# Holding the FeoA-like domain: a three-helix minibinder, residue by residue

The target is the ferrous iron transporter FeoA-like domain-containing protein from Gammaproteobacteria.

Target sequence: MTLVELKQSQRAKISYLPDNFDLTAQLMEQGFALKTEICMAQKAPFNGPIAFHLHGTKISLATNIANQIGIELV

Starting binder sequence: SSRELEELAEEDRKVIAEKYGEYEARRRVEFLINVVRDGDDILANMFAESIEDPKYRERFRKSLKRVKEIMNQ

Backbone model:
């Protein structure tokens, strides 16, 4: 399952990052690391962007990027 | 004031519903209010850019500014 599928009531840990080295490097600089806890903060409607809470900060991703980040529910 | 927010919300719902229908209009207005309440300017701007119709994109941007003014009074 990916970040796009994360619901407001769920907590998860990152299980995989994109198969693109430059994108993965950018995400890791923002705090997306394997086994890092993440939860959904707010989702824009109709396949719009999604905000997440990560390391005490809020990071927003477009759905095409969020769909490349794997998670496991906690 | 909450009265001003309700009036803005009602106006936006009517205009959005003419093109996108009642369900989408309600979801967009709910998002507008929540995203300002949470102070998430990045998410708000990303959503605005995703609106393909420039008339409705500009309307969302104007409503965003108006809701911010009302909530910061």

The structures and the effects described here were all computed; none has been tested at the bench.

## The loop after helix 2, and the helix 3 and helix 1 contacts

The first substitution was G39E, in the short loop between binder helices 2 and 3. G39 had no steady contact with the target. Against the starting design, G39E likely won on binding, so it was carried forward as the new baseline. E39 did not touch the target either. The changes lay elsewhere: binder E24 now hydrogen-bonded to the backbone of target F46 and binder R27 to the backbone of target K43, while binder D38 lost its hydrogen bond to target Q42. The benefit is therefore probably indirect. Glutamate is less flexible than glycine and may steady the loop, though the contacts do not prove it.

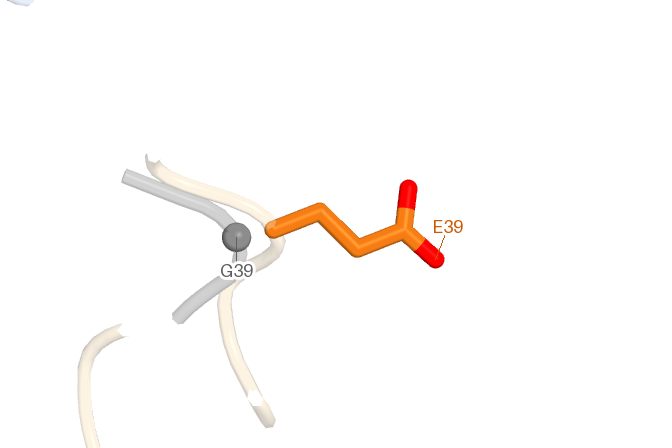
Close-up of G39E, with the old side chain in gray and the new one in orange; no target residue (these are blue in the close-ups) is near enough to be drawn. These views use one predicted model apiece and draw its polar contacts as dashes; the text goes by what most predictions agree on, which may be fewer bonds.

L43W came next, on binder helix 3. In the baseline, L43 packed against target Q42 and P49. In the L43W variant, the binder's hold on the target was predicted to be much weaker, and the baseline stayed as it was. The model no longer settled on a trustworthy placement, so there are no new contacts to read. Tryptophan is far bulkier than leucine, and probably too large for the space beside P49.

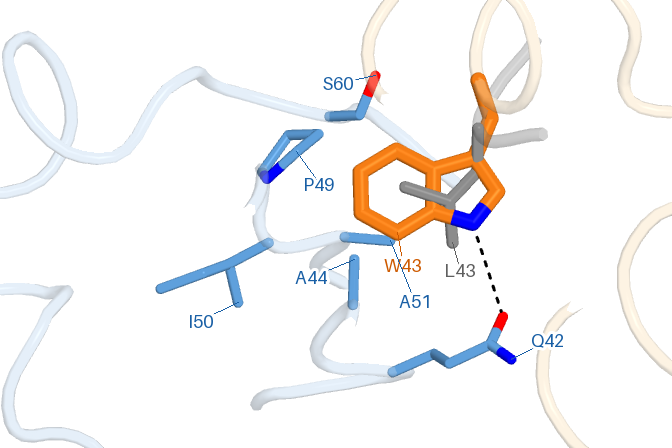
Close-up of L43W with target residues Q42, A44, P49, I50, A51 and S60.

I16V trimmed a side chain on binder helix 1 that made only marginal contact with target F46. Predicted affinity was at parity with the baseline, which was kept. V16 touched F46 just as lightly. R27 lost its hydrogen bond to the backbone of target K43, apparently at little cost. Both residues are nonpolar and differ by one carbon, which fits the small effect.

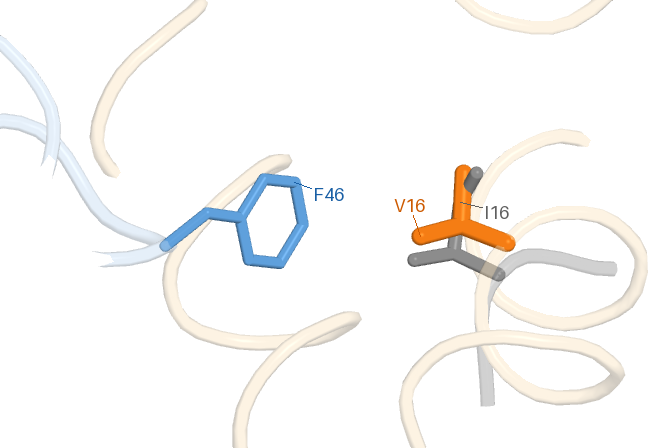
Close-up of I16V with target residue F46.

## From the center of helix 2 to the D40 loop

R27E reversed a charge on binder helix 2. R27 had hydrogen-bonded to the backbone of target K43 and packed against target P45. The outcome was no real change in predicted binding, and the substitution was not carried forward. E27 packed on target F46 instead, and binder L43 picked up target I50. In exchange, binder Y20 lost its packing on F46, and E24 its hydrogen bond to the F46 backbone. The gains and losses may roughly cancel; at the least, a positive charge here does not look essential.

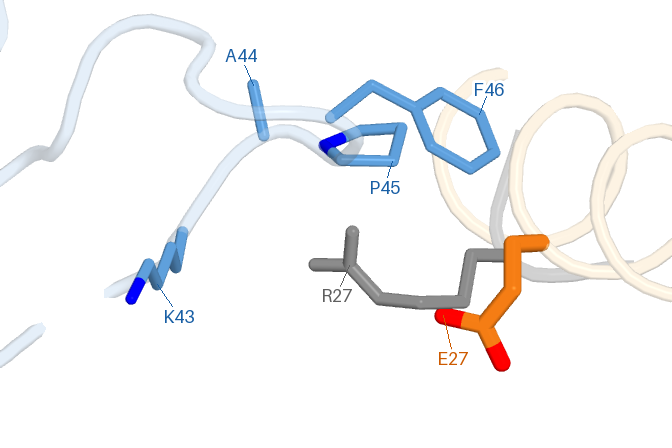
Close-up of R27E with target residues K43, A44, P45 and F46.

M46L changed a helix 3 residue that had packed across target P49, S60 and L61. With M46L, this binder was predicted to grip the target far worse, so the baseline stood. No dependable arrangement of the complex emerged, and the new contacts cannot be described. Leucine is also nonpolar but shorter than methionine, so reach is a plausible reason.

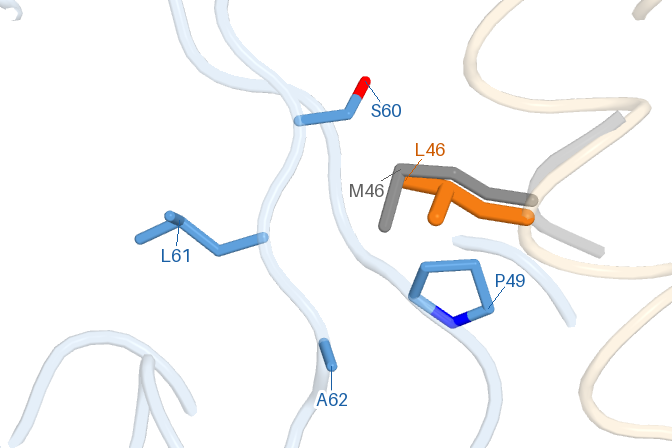
Close-up of M46L with target residues P49, S60, L61 and A62.

F31L replaced an aromatic ring on helix 2 that had packed against target Q42, A44 and P45. Against the baseline, F31L likely lost on binding, and by a wide margin; F31 was retained. Here too the model gave no pose worth interpreting. Leucine keeps the nonpolar character but gives up the broad, flat ring, which suggests that the ring's surface matters against A44 and P45.

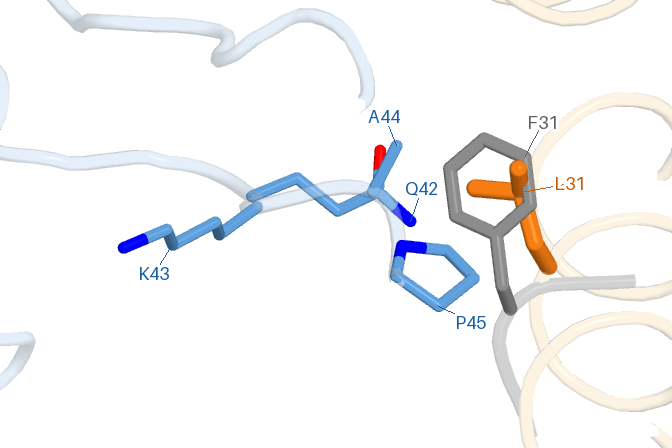
Close-up of F31L with target residues Q42, K43, A44 and P45.

D40V removed a charge from the loop leading into helix 3, where D40 had formed a salt bridge with target K58. In the D40V variant, the binder's hold was predicted to be much weaker, and the substitution was dropped. The complex was not placed with any confidence. Valine cannot pair with a lysine's positive charge, so losing the salt bridge is the likely cause.

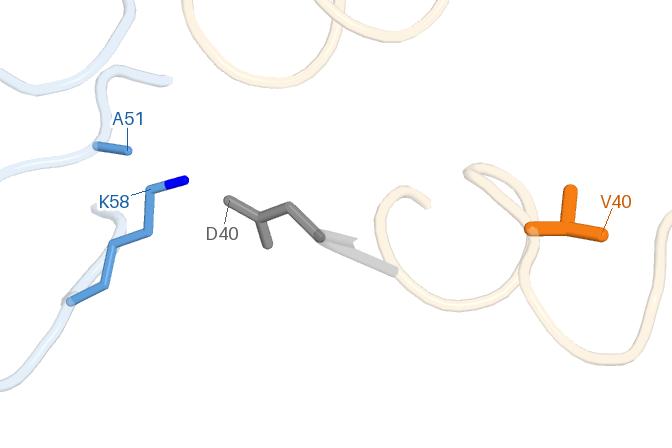
Close-up of D40V, with the variant laid onto the earlier design's pose, and target residues A51 and K58.

## The aromatic patch around target F46, and the loop again

Y20F took only the hydroxyl group from a helix 1 tyrosine that had packed on target F46. Predicted affinity came out level with the baseline, which was left unchanged. F20 packed on F46 as the tyrosine had. The aromatic ring was preserved, and the hydroxyl seems to contribute little.

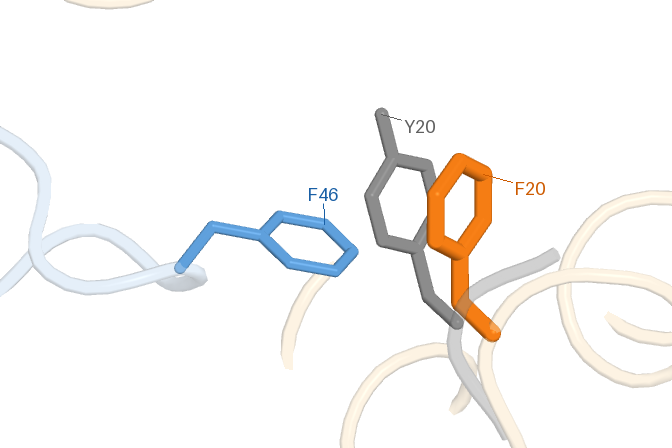
Close-up of Y20F with target residue F46.

R28H put a smaller, ring-bearing side chain on helix 2, where R28 had also packed on target F46. The outcome was no real change in modelled binding, and R28 stayed. H28 still packed on F46, while D38 regained a hydrogen bond to target Q42. Arginine's long chain and histidine's small polar ring appear to cover F46 about equally well.

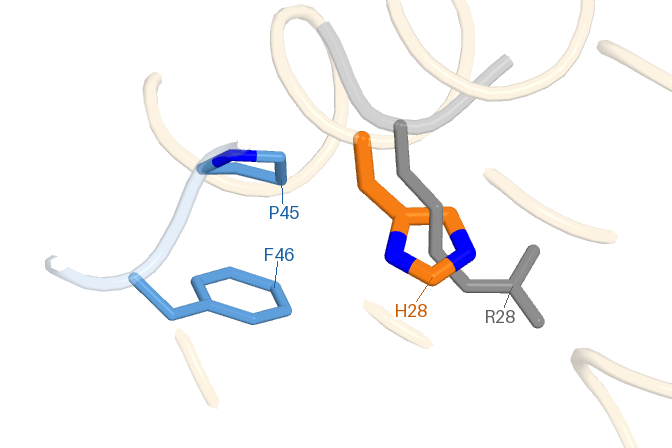
Close-up of R28H with target residues P45 and F46.

D40Q returned to the loop, this time keeping a polar side chain but removing the negative charge that had paired with target K58. With D40Q, this binder was predicted to grip the target worse, so D40 remained. The modelled pose was again too uncertain to yield contacts. Glutamine can hydrogen-bond but cannot form a salt bridge, which again points to the charge.

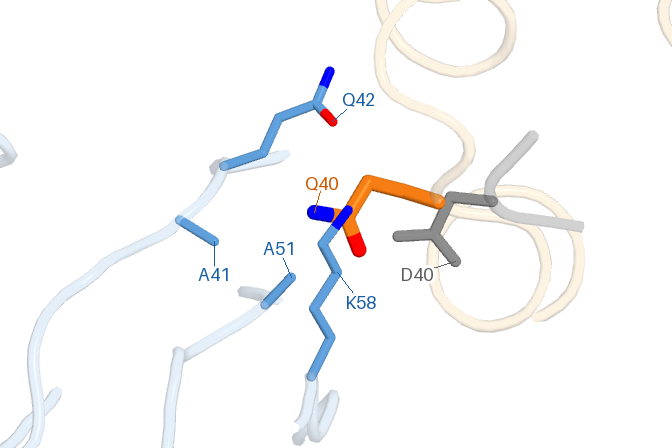
Close-up of D40Q with target residues A41, Q42, A51 and K58.

E24F placed a large nonpolar ring on helix 2, where E24 had packed on target F46 and hydrogen-bonded to its backbone. Against the baseline, E24F likely lost on binding, and heavily; E24 was kept. No reliable pose was found. The missing hydrogen bond is an incomplete explanation, because the R27E variant had lost it too without a predicted penalty. The bulk and nonpolar nature of phenylalanine may also be at fault.

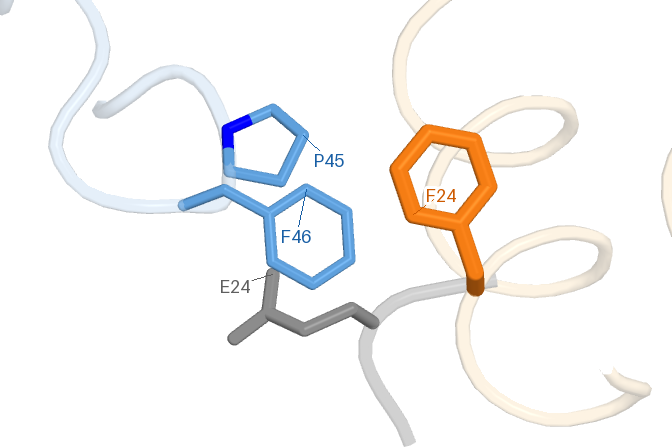
Close-up of E24F with target residues P45 and F46.

## The helix 3 ring and the outer face of helix 2

F47W enlarged a helix 3 aromatic that had packed against target A44, P45, F46 and P49. In the F47W variant, the binder's hold on the target was predicted to be weaker, and the baseline held. The model could not place the complex convincingly. Since tryptophan is also aromatic and nonpolar, its extra size is the likeliest problem in a site already touching four target residues.

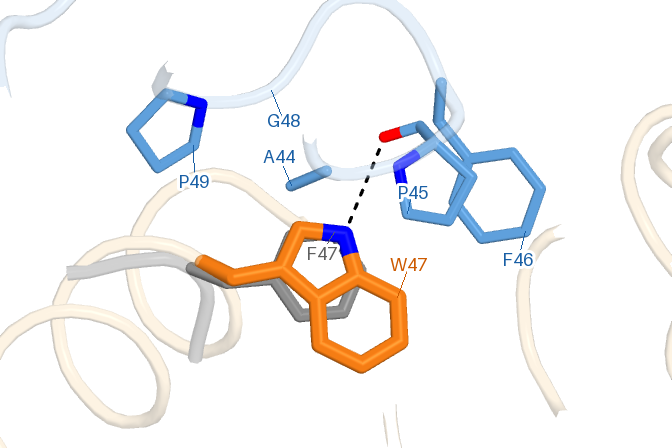
Close-up of F47W with target residues A44, P45, F46, G48 and P49.

R27F came back to the helix 2 position that had bonded to the backbone of target K43 and packed on target P45, now with an uncharged ring. The predicted affinity showed a large loss, and R27 was retained. The contacts of F27 could not be resolved. Glutamate had been tolerated here, so losing the arginine's bond is probably not the whole story; a bulky nonpolar group seems to suit the position poorly.

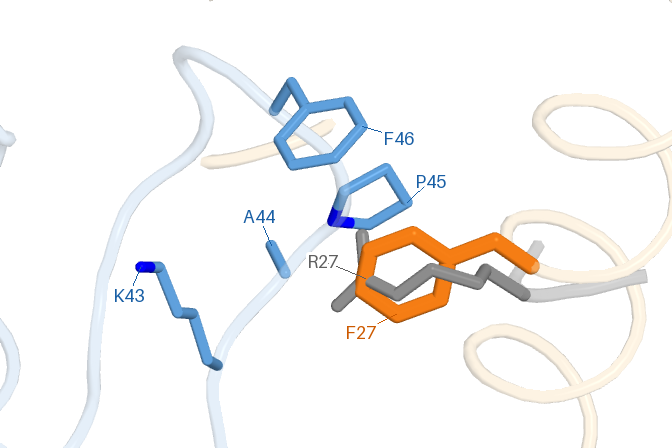
Close-up of R27F with target residues K43, A44, P45 and F46.

R28Y revisited the neighboring residue, whose arginine packed on target F46. The outcome was a large gain in predicted binding to the target, and the baseline now carried both G39E and R28Y. Y28 packed on the same F46, so the listed contacts do not explain the size of the effect. Tyrosine has a larger ring than histidine and no charge, unlike arginine, and may therefore make a better partner for the phenylalanine.

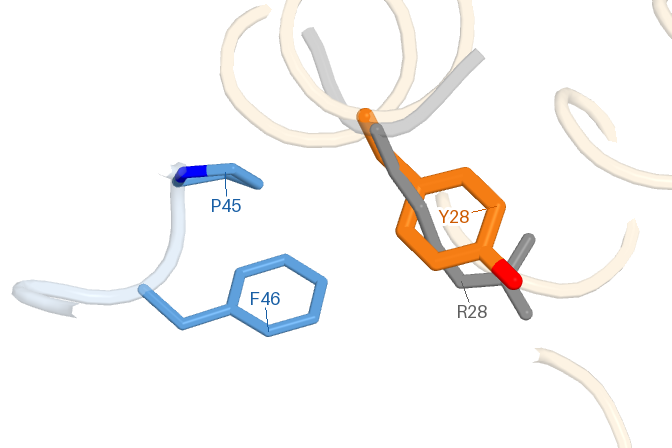
Close-up of R28Y with target residues P45 and F46.

## Revisiting helix 3, helix 1 and the loop

On this new baseline, M46W swapped the helix 3 methionine, still packed on target P49, S60 and L61, for a much larger side chain. With M46W, this binder was predicted to grip the target worse, and M46 stayed. W46 kept all three contacts and added target A62, while the backbone of binder N34 gained a hydrogen bond to target Q42. The contacts alone would not have suggested a loss; perhaps the rigid bulk of tryptophan fits less comfortably than flexible methionine.

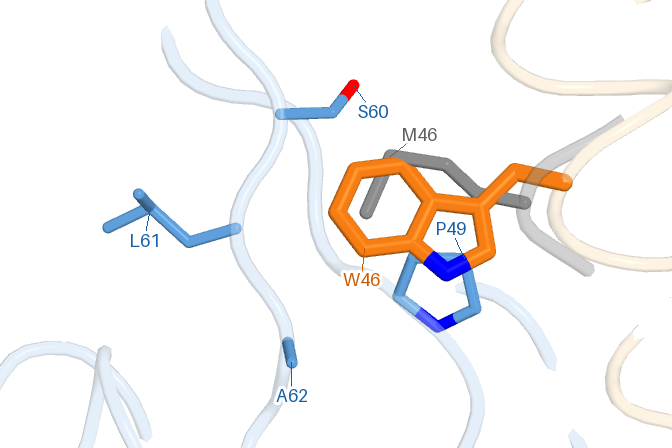
Close-up of M46W with target residues P49, S60, L61 and A62.

R27K kept the positive charge at position 27, where R27 now hydrogen-bonded to the backbone of both target K43 and A44 and packed on P45. Against the baseline, R27K likely tied on binding, and it was not adopted. K27 made only slight contact with P45 and neither hydrogen bond. As with glutamate, the position appears to accept a charged side chain without needing those bonds.

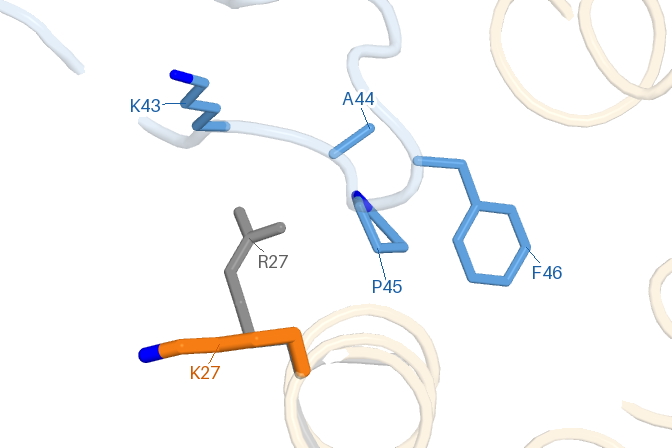
Close-up of R27K with target residues K43, A44, P45 and F46.

M46L was then repeated on the new baseline, again replacing a methionine packed on target P49, S60 and L61. The binder's hold was predicted to be weaker, and the substitution was again left out. This time the contacts could be read: L46 kept P49 and S60 but lost L61. That supports the earlier inference that leucine falls short of what methionine reaches.

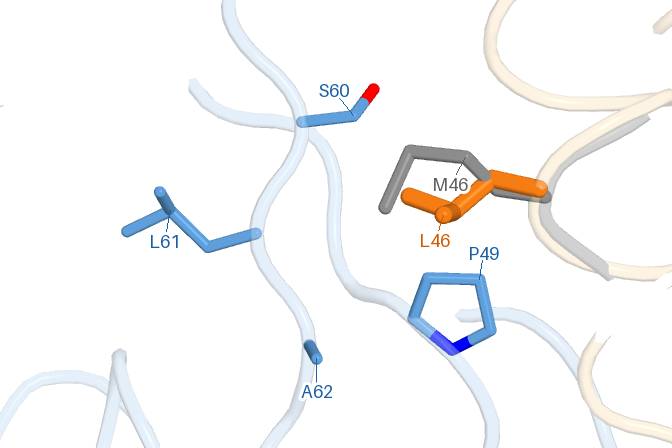
Close-up of M46L on the later baseline with target residues P49, S60, L61 and A62.

Y20I replaced the helix 1 ring on target F46 with a branched aliphatic side chain. Predicted affinity dropped by a large margin, so Y20 was kept. I20 still packed on F46, but I16 no longer did, and E24 and R27 lost their hydrogen bonds to the target backbone. Phenylalanine had been tolerated here, so the aromatic ring is probably what this position requires.

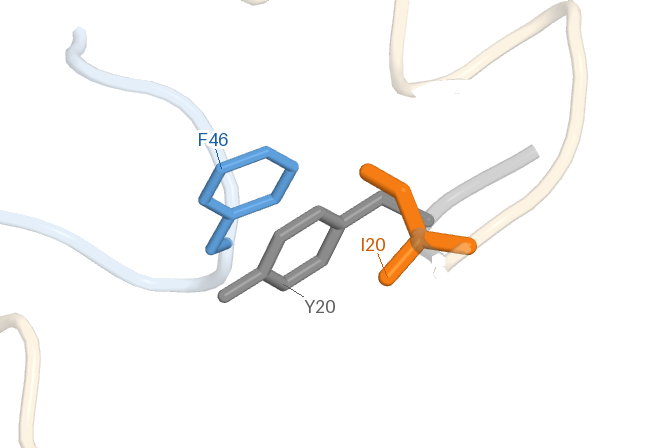
Close-up of Y20I with target residue F46.

D40T tried a small, neutral, polar residue where D40 packed on target K58 and formed a salt bridge with it. The outcome was a loss of predicted binding, and D40 stayed. T40 hydrogen-bonded to target Q42 and K58, and L43 gained I50, but F31 lost its packing on Q42 and D38 its own salt bridge with K58. Hydrogen bonds evidently did not make up for the missing charge.

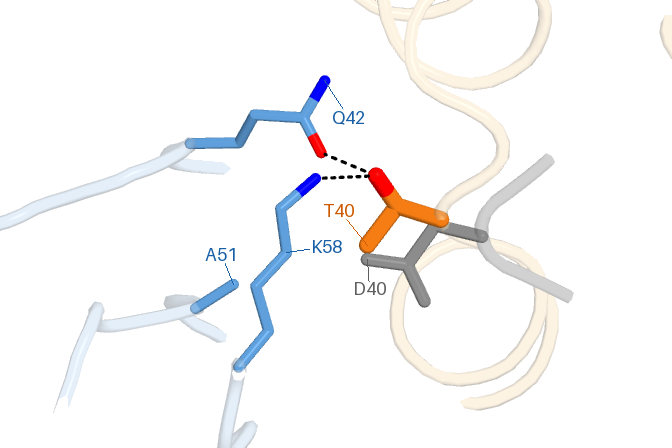
Close-up of D40T with target residues Q42, A51 and K58.

## The whole interface

The best design overall carried G39E and R28Y, and was predicted to bind far better than the starting design, with a confidently modelled interface.

Final binder sequence: SSRELEELAEEDRKVIAEKYGEYEARRYVEFLINVVRDEDDILANMFAESIEDPKYRERFRKSLKRVKEIMNQ

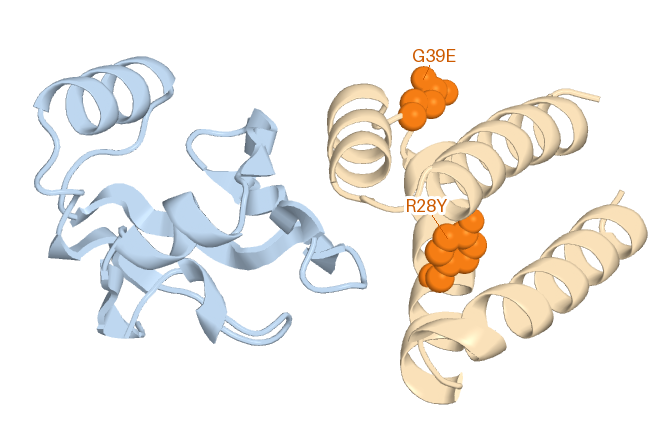
The whole final complex, with the target in pale blue, the binder in pale orange, and the side chains that differ from the start as orange spheres.

## What this target wants from a binder

The predictions favor an aromatic cluster around target F46. Position 20 needs a ring, with tyrosine and phenylalanine about equal and isoleucine much poorer. Position 28 accepts arginine or histidine but does best with tyrosine. Between them, E24 is best left alone, since phenylalanine was strongly disfavored there. Position 27 takes arginine, lysine or glutamate, but not phenylalanine: more aromatic surface is not better everywhere.

Along target Q42, A44, P45 and P49, the predictions favor nonpolar side chains of a particular size. F31 should keep its ring, F47 should not grow to tryptophan, and neither should L43. M46, which reaches P49, S60 and L61, looks closely matched: both shorter leucine and bulkier tryptophan were predicted to be worse.

Target K58 calls for a negative charge at position 40. Valine, glutamine and threonine all fell short of aspartate, even when threonine hydrogen-bonded to the lysine. Finally, the loop at position 39 can matter without touching the target, as glutamate was favored over glycine there, though the reason remains uncertain.